The target in this talk is the IIA subunit of a PTS sugar transporter from Lactobacillales, possibly a single domain of the full protein. In bacteria, IIA proteins pass on the phosphate that drives and accompanies sugar uptake. The binder is a nanobody, and we followed it through a series of edits, each made on the best design so far, which I'll call the baseline. Every structure here is a model and every verdict on binding is a computed prediction; nothing was measured at the bench.

Target sequence: MNLKQAFIENDSIRLGLSADTWQEAVQLAVQPLIDSGAVTSAYYDAIIASTEKYGPYYVLMPGMAMPHAEEGRGVTRNAFALVTLTKAVTFSAGKEVSFLLTLAATDPSIHTTVAIP
Starting nanobody sequence: DVQLVESGGGLVQPGGSLRLSCAASGRTSSSNSFGWFRQAPGKEREFVVAINWFGNTNDAVSLEGRFTISRDNAKNTVYLQINSLRPEDTAVYYCASLPSSFGFILHRPEEYEYWGQGTLVTVSS

Here is the predicted structure of the unmutated complex.
């Protein structure tokens, strides 16, 4: 399954949303996967907990984050979701984010093998 | 293959600062994320700070921002700036690298393929 097809088939693209805090931004980014049943709210909780302990390690470049937890807790199946924000939200250390590609994997090692074209 | 060599360790007083270097050699053009870890006597190896492909950094929250990673791509060298040194910072400090992949969990040592041999930092008064 390619990334474009996964987004179409799962209603996993939501553009132009608003959030005031990074926690809200992460919730919005995970919500399409919760709505589709790919993850439970436990996955959101895991991402928040990892962020609070280790910082926003999933901010890959200016403006872009790939939220994921270090474990597959709350993940039912492999999935992706894309969310964009109309206004960037500040994560810790001044990291601004407006493009969020959420990863969910049943096996945490999949995170290190996923390529983004 | 990539080889990593740390340097700059030594004896420092509490409150001091130290800059460690990690020189990378070999097939470095594909090596894109770097981390610093440390291991105190009798403790497990602990994440300190990492820098990814795009230059974004991420540090352990418990270290209160006292540790800063930077890189000089022209020299294939990564640095660790340690400020406000405390006795509990005494450890062997390791540089590690991850080849060009999307390794997203840079605080986990098992993500890293290449490791330096370490440089000792001792903080005493």
């Amino acid at each position: 399954m390619n990334l474009k097809q996964a987004f179409i088939e799962n209603d996993s693209i939501r553009l132009g949303l608003s959030a005031d805090t990074w926690q809200e931004a992460v919730q919005l980014a995970v919500q399409p996967l919760i709505d589709s049943g790919a993850v439970t709210s436990a996955y959101y909780d895991a991402i928040i907990a990892s962020t609070e302990k280790y910082g926003p390690y999933y901010v890959l470049m200016p403006g872009m984050a790939m939220p994921h937890a270090e474990e597959g807790r709350g993940v039912t199946r492999n999935a992706f979701a894309l969310v964009t924000l109309t206004k960037a939200v500040t994560f810790s250390a001044g990291k601004e984010v407006s493009f969020l590609l959420t990863l969910a994997a049943t096996d945490p090692s999949i995170h290190t093998t996923v390529a983004i074209p | 293959d990539v080889q990593l060599v740390e340097s700059g360790g030594g004896l420092v007083q509490p409150g001091g600062s130290l800059r460690l270097s990690c020189a990378a050699s070999g097939r470095t053009s594909s090596s894109n994320s770097f981390g610093w870890f440390r291991q105190a006597p009798g403790k497990e190896r602990e994440f300190v700070v990492a820098i990814n492909w795009f230059g974004n950094t991420n540090d352990a929250v418990s270290l209160e921002g006292r540790f800063t990673i930077s890189r000089d791509n022209a020299k294939n060298t990564v640095y660790l700036q340690i400020n406000s040194l405390r006795p509990e910072d005494t450890a062997v400090y390791y540089c590690a690298s991850l080849p060009s992949s999307f390794g997203f969990i840079l605080h986990r040592p098992e993500e890293y393929e290449y490791w330096g041999q370490g440089t000792l930092v001792t903080v005493s008064s």

Both chains are numbered sequentially from the first residue shown, so the nanobody numbers follow no antibody scheme.

The site on the target has three parts. One is the end of a helix, T51 to Y54, running into a loop with P56, Y57, V59, L60, M61 and P62. That loop is largely greasy, but it also exposes backbone that can hydrogen-bond. Next comes a polar patch, with H68 and E70 in loops and K95 on a strand. Last is the stretch from H111 to I116, much of it an exposed strand.

In the starting model, the nanobody's CDR2 lay over the loop. The side chain of N52 hydrogen-bonded to the backbone of L60, F54 covered L60 and M61, and the side chain of N58 reached the backbone of Y54 and Y57. From CDR3, F102 sat against V114 and I116, while I105, H107 and R108 gathered around E70.

The first variant was N56K/F104V. N56, in CDR2, rested against the target's L60, and F104, in CDR3, only grazed H68 and H111. The modelled interface deteriorated badly, and the baseline stayed as it was. The model could not settle on a placement for either new side chain, so there were no contacts to read. One possible reason is charge, since K56 would bring a second positive group towards the target's K95.

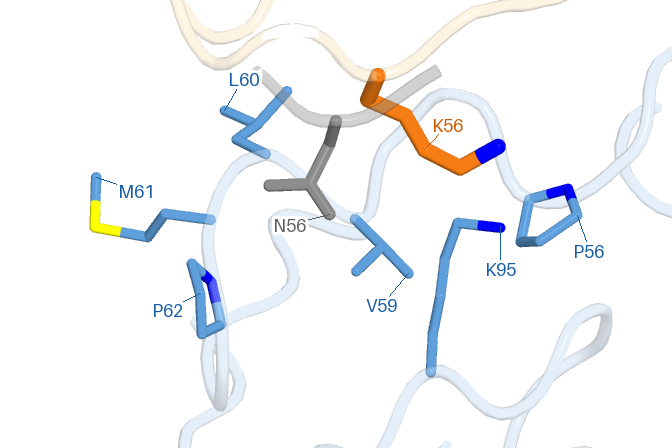
N56K, with the old side chain in gray, the new one in orange and the target's residues, including V59, L60 and K95, in blue. The close-ups each come from a single predicted structure, whose polar contacts are dashed; the discussion ignores those that don't recur across predictions.

Next came N58Y, a single edit in CDR2. N58 touched Y57 and hydrogen-bonded through its side chain to the backbone of Y54 and Y57. With tyrosine there, the design was more likely to bind, by the model, and it became the new baseline. Y58 lay against Y57 and hydrogen-bonded to the backbone of V59 instead. Nearby, W53 reached M61 and F54 reached P62, though V61 let go of K53 and Y54. The likely gain was aromatic surface: a large ring covers Y57 better than a small amide does.

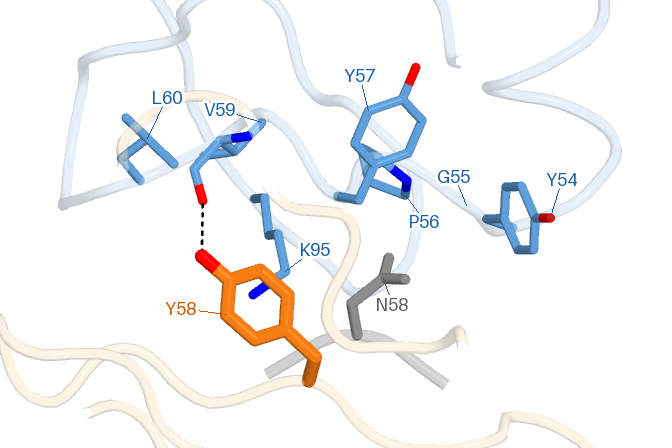
N58Y beside the target's Y54, Y57 and V59.

The third variant, G103T/R108K, sat entirely in CDR3. G103 made a backbone hydrogen bond to the target's H68, and R108 combined a salt bridge to E70 with contact against Y54. Predicted affinity was lower, and the baseline held. K108 kept the salt bridge but lost Y54, and T103 lost the bond to H68 and only brushed T112. Lysine has the charge of arginine without its broad, flat end group, which may explain the lost contact, but the two edits came together and can't be separated.

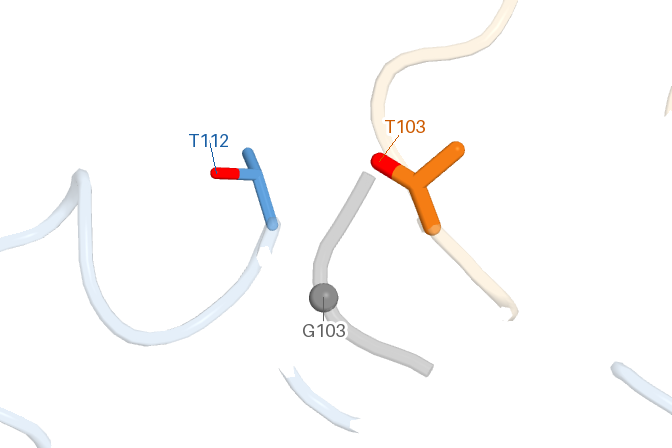
G103T near the target's T112, with the old binder laid onto the new pose.

Then CDR2 again, with N52L/Y58D. N52 held the backbone of L60 through its side chain, and Y58 had its ring on Y57 and its hydrogen bond to the backbone of V59. The modelled interaction got much weaker, so neither edit was carried forward. Again no reliable placement emerged for the new residues. The inference is that both anchors were removed at once: leucine's side chain cannot hydrogen-bond, and aspartate has no ring to lay on Y57.

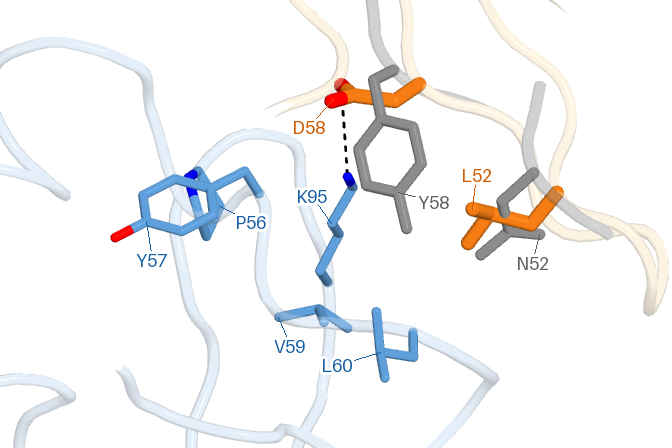
N52L and Y58D near the target's Y57, V59 and L60.

The variant after that was N56S/I105N. N56 now hydrogen-bonded to the backbone of V59 and touched L60. I105, in CDR3, lay against Y54, Y57 and E70. The modelled interface improved, and this pair became the baseline. S56 kept the bond to V59 and added one to K95, while N105 hydrogen-bonded to H68 and stayed against E70. The whole pose shifted too: F47 and Y58 moved onto Y54, V61 paired backbone to backbone with K53, and contacts to M61, P62 and the backbone of V59 were lost elsewhere in CDR2. Probably a polar side chain suits the neighbourhood of H68 and E70 better than isoleucine does, though the credit may belong to either edit.

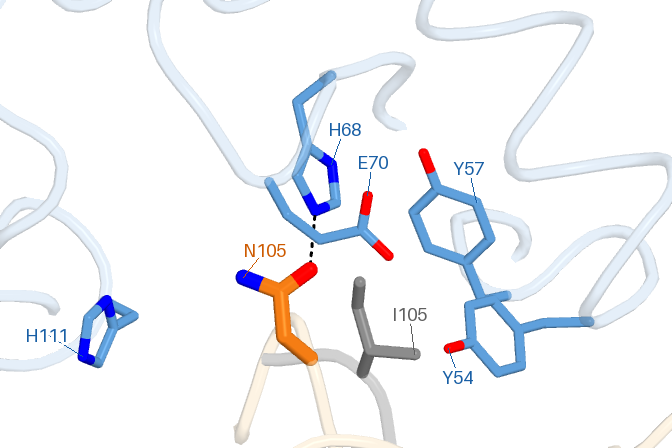
I105N facing the target's H68 and E70.

F104V now came alone. In this pose F104 was well engaged, covering L60, M66 and H68 and making a backbone hydrogen bond to H68. Predicted affinity was about the same, and the baseline did not change. V104 still touched M66 and H68 but lost L60 and the backbone bond. Small gains elsewhere, F54 on P62 and F102 on A115, may have made up for the smaller side chain.

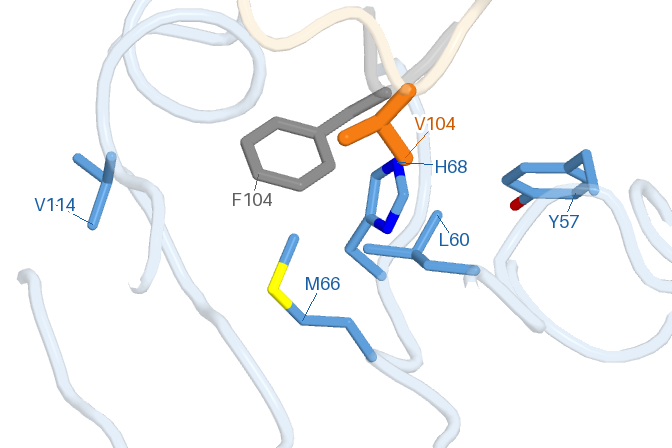
F104V near the target's L60, M66 and H68.

The same edit returned with a partner, as S56L/F104V. S56 held the backbone of V59 and the side of K95 by hydrogen bonds; F104 was as just described. By the model, this design was neither more nor less likely to bind, and the baseline stayed. L56 lay across V59, L60 and M61, while V104 kept only H111. Y58 recovered its bond to the backbone of V59, but the contacts of F47 and Y58 with Y54 disappeared. Greasy contact at position 56 may have roughly paid for the lost hydrogen bonds.

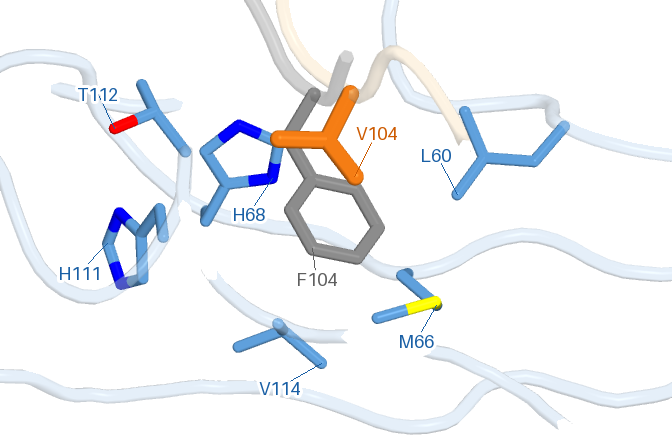
F104V, here paired with S56L, near the target's L60, H68 and H111.

Next was S100F/N105H, both in CDR3. S100 had no steady contact with the target, and N105 bonded to H68 and rested on E70. The modelled interface deteriorated sharply, and the baseline stood. Yet H105 kept a hydrogen bond to H68 and touched Y57 and H111 as well, and R108 regained its salt bridge with E70. F100 found no steady contact. The contacts, then, don't explain the size of the drop.

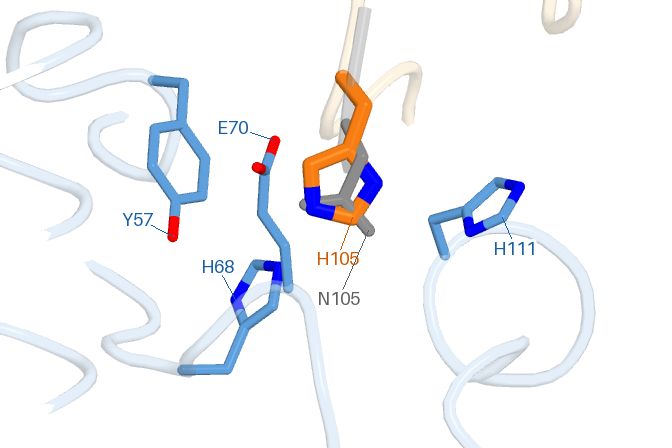
N105H among the target's Y57, H68, E70 and H111.

D59L/S100R followed. D59, at the edge of CDR2, only skimmed Y54, and S100 still had no steady partner. Predicted affinity was lower, and the baseline was kept. L59 skimmed Y54 just as D59 had, while R100 formed a backbone-to-backbone hydrogen bond with I116. S56 lost its bond to the backbone of V59, and F47 and Y58 came off Y54; those losses may have mattered, but they can't be traced to one edit.

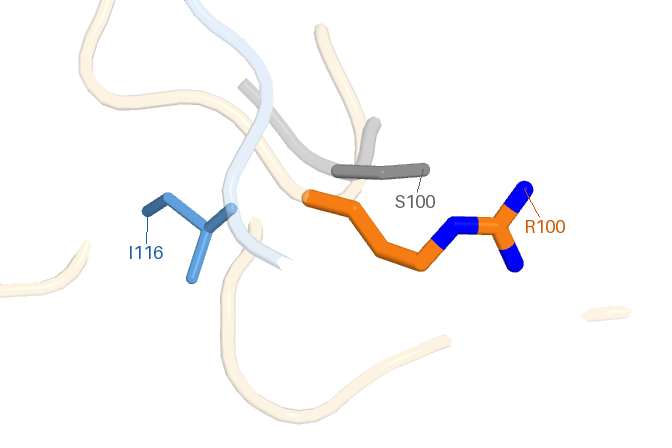
S100R beside the target's I116.

S100T tested that position alone, again starting from a serine without a steady contact. This time the modelled interaction was about as strong as before, so the baseline stayed. T100 formed the same backbone-to-backbone bond with I116, and F102 made one with V114. Extra pairing with the strand brought no predicted gain, and the contacts don't say why.

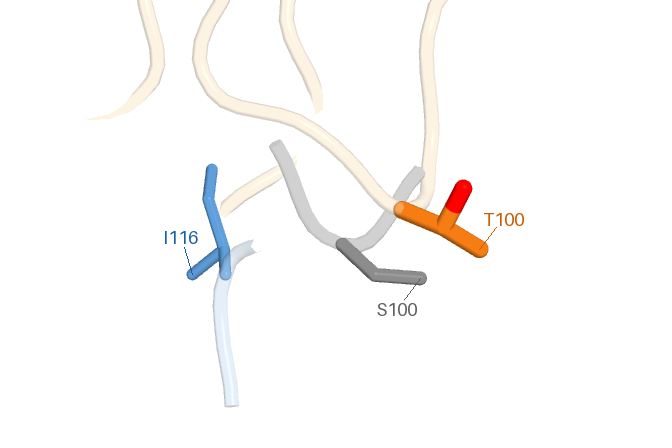
S100T beside the target's I116.

The next variant was N32D/Y58F. N32, in CDR1, had no steady contact, and Y58 lay against Y54 and Y57. The design was more likely to bind, by the model, and it became the baseline. F58 sat on P56 and Y57, W53 and F54 returned to M61 and P62, and D32 still touched nothing steadily. Y58 had no hydrogen bond in this baseline, so losing its hydroxyl probably cost little in a greasy spot. Still, N32D came along, and its share is unknown.

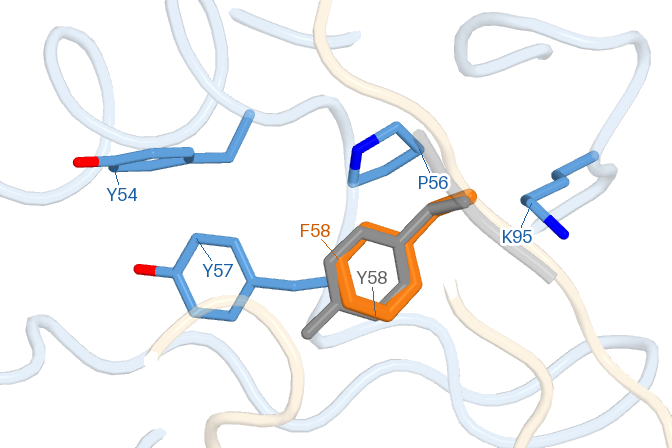
Y58F over the target's P56 and Y57.

D59S/F102I came next. D59 skimmed Y54 and G55, and F102 covered A115 and I116. The modelled interface improved again, and both edits were carried forward. S59 skimmed the same two residues. I102 stayed on I116 and paired backbone to backbone with V114, F104 did the same with T112, and L98 reached T113. Isoleucine can cover I116 with less bulk than phenylalanine, which may have let the loop lie closer to the strand, though D59S can't be ruled out as a contributor.

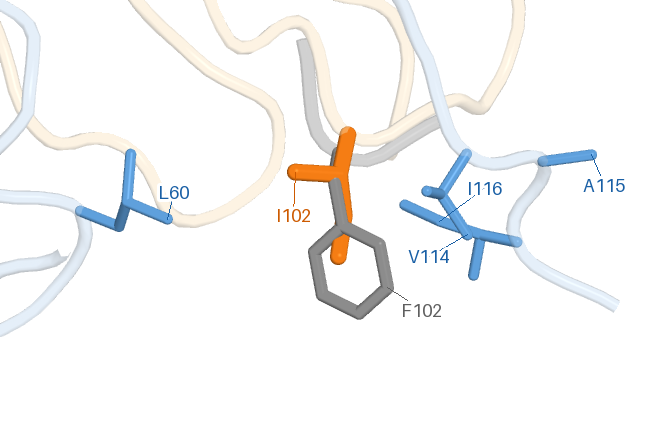
F102I along the target's V114, A115 and I116.

Then S100V/G103S. In this baseline S100 had its own backbone-to-backbone bond with I116, and G103 skimmed T112 and T113. Predicted affinity was lower, and the baseline remained. V100 touched I116 with its side chain but lost the backbone bond, and S103 merely skimmed L60 in addition. S56 also lost V59. Swapping a backbone bond for a small greasy contact was perhaps a poor trade, with G103S as a possible accomplice.

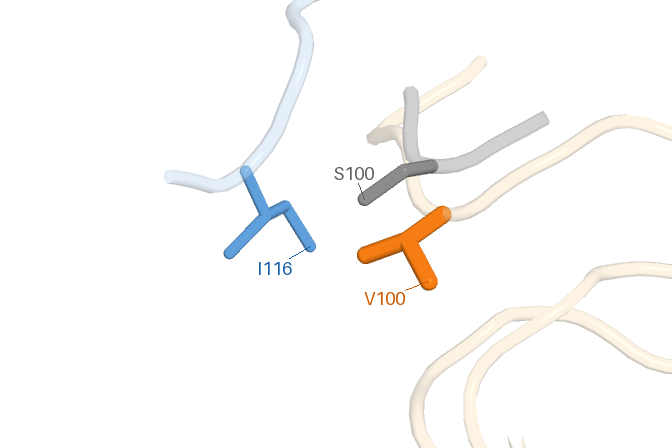
S100V beside the target's I116.

F104H/R108H was another CDR3 pair. F104 had become a centrepiece, touching L60, M66, H68 and the strand from H111 to V114, with backbone bonds to H68 and T112. R108 lay against E70. The modelled interaction got weaker, and the baseline stood. H104 kept only M66 and the backbone bond to H68, while H108 still touched E70. A smaller, more polar ring likely covers this greasy pocket less well, though R108H may share the blame.

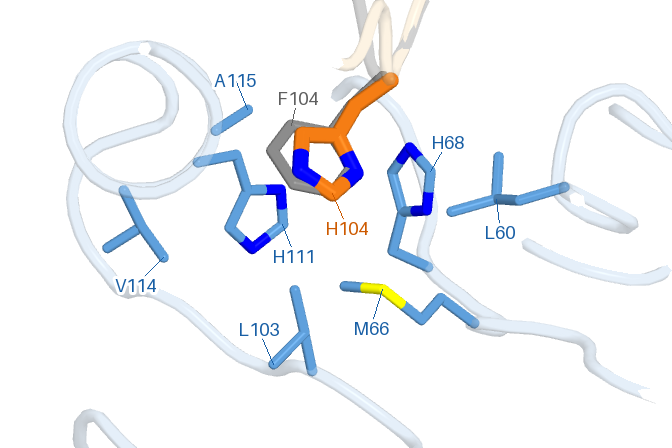
F104H near the target's L60, M66, H68 and V114.

The last variant was E111F, at the end of CDR3, where E111 touched T112. The design became far less likely to bind, by the model, and the baseline stayed. F111 touched T112 too. S56 swapped its bonds to V59 and K95 for one to the backbone of L60, and F47 left Y54. Those shifts seem too modest to explain so large a fall.

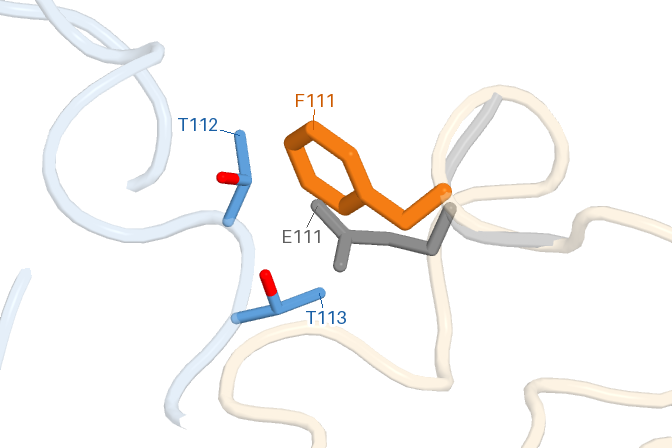
E111F near the target's T112 and T113.

The best design overall was therefore the baseline set by D59S/F102I. Relative to the start it carries N32D, N56S, N58F, D59S, F102I and I105N, and its predicted affinity is far higher.

Final nanobody sequence: DVQLVESGGGLVQPGGSLRLSCAASGRTSSSDSFGWFRQAPGKEREFVVAINWFGSTFSAVSLEGRFTISRDNAKNTVYLQINSLRPEDTAVYYCASLPSSIGFNLHRPEEYEYWGQGTLVTVSS

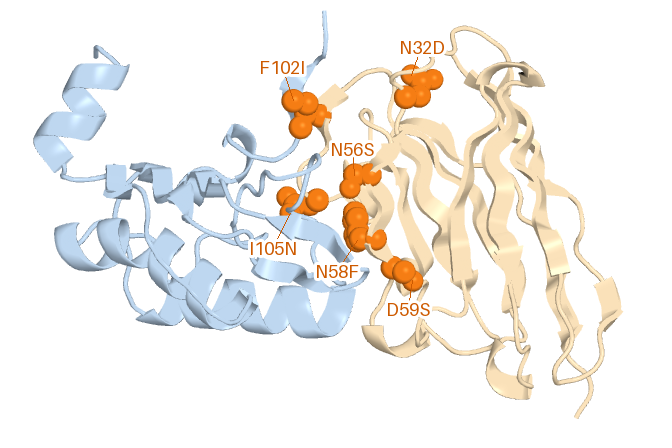
The whole final complex, with the target in pale blue, the binder in pale orange and the side chains that differ from the start as orange spheres.

So what does this target want, as far as the predictions go? Over the greasy loop, they favor an aromatic residue at 58 to cover Y57: tyrosine helped on its own, phenylalanine did better still alongside N32D, and aspartate appeared only in a failed pair. W53 and F54 cover L60, M61 and P62, but neither was ever edited. Beneath them, N52 should probably keep a side chain that can hydrogen-bond to the backbone of L60. At 56, a small polar serine can serve both V59 and K95; leucine was tolerated in a pair, and lysine is best avoided.

Around H68 and E70, the predictions favor polar N105, with R108 and H107 facing the acid. Both replacements of R108 came in weaker pairs, and H107 was never tested. Along the strand, they favor I102 on I116, a small S100 or T100 that lets the backbone pair, and a greasy side chain at 104: valine held level earlier, but histidine came with a loss. G103 is safest left alone, since both substitutions there came in weaker pairs. E111 should stay as well, for reasons the contacts don't reveal.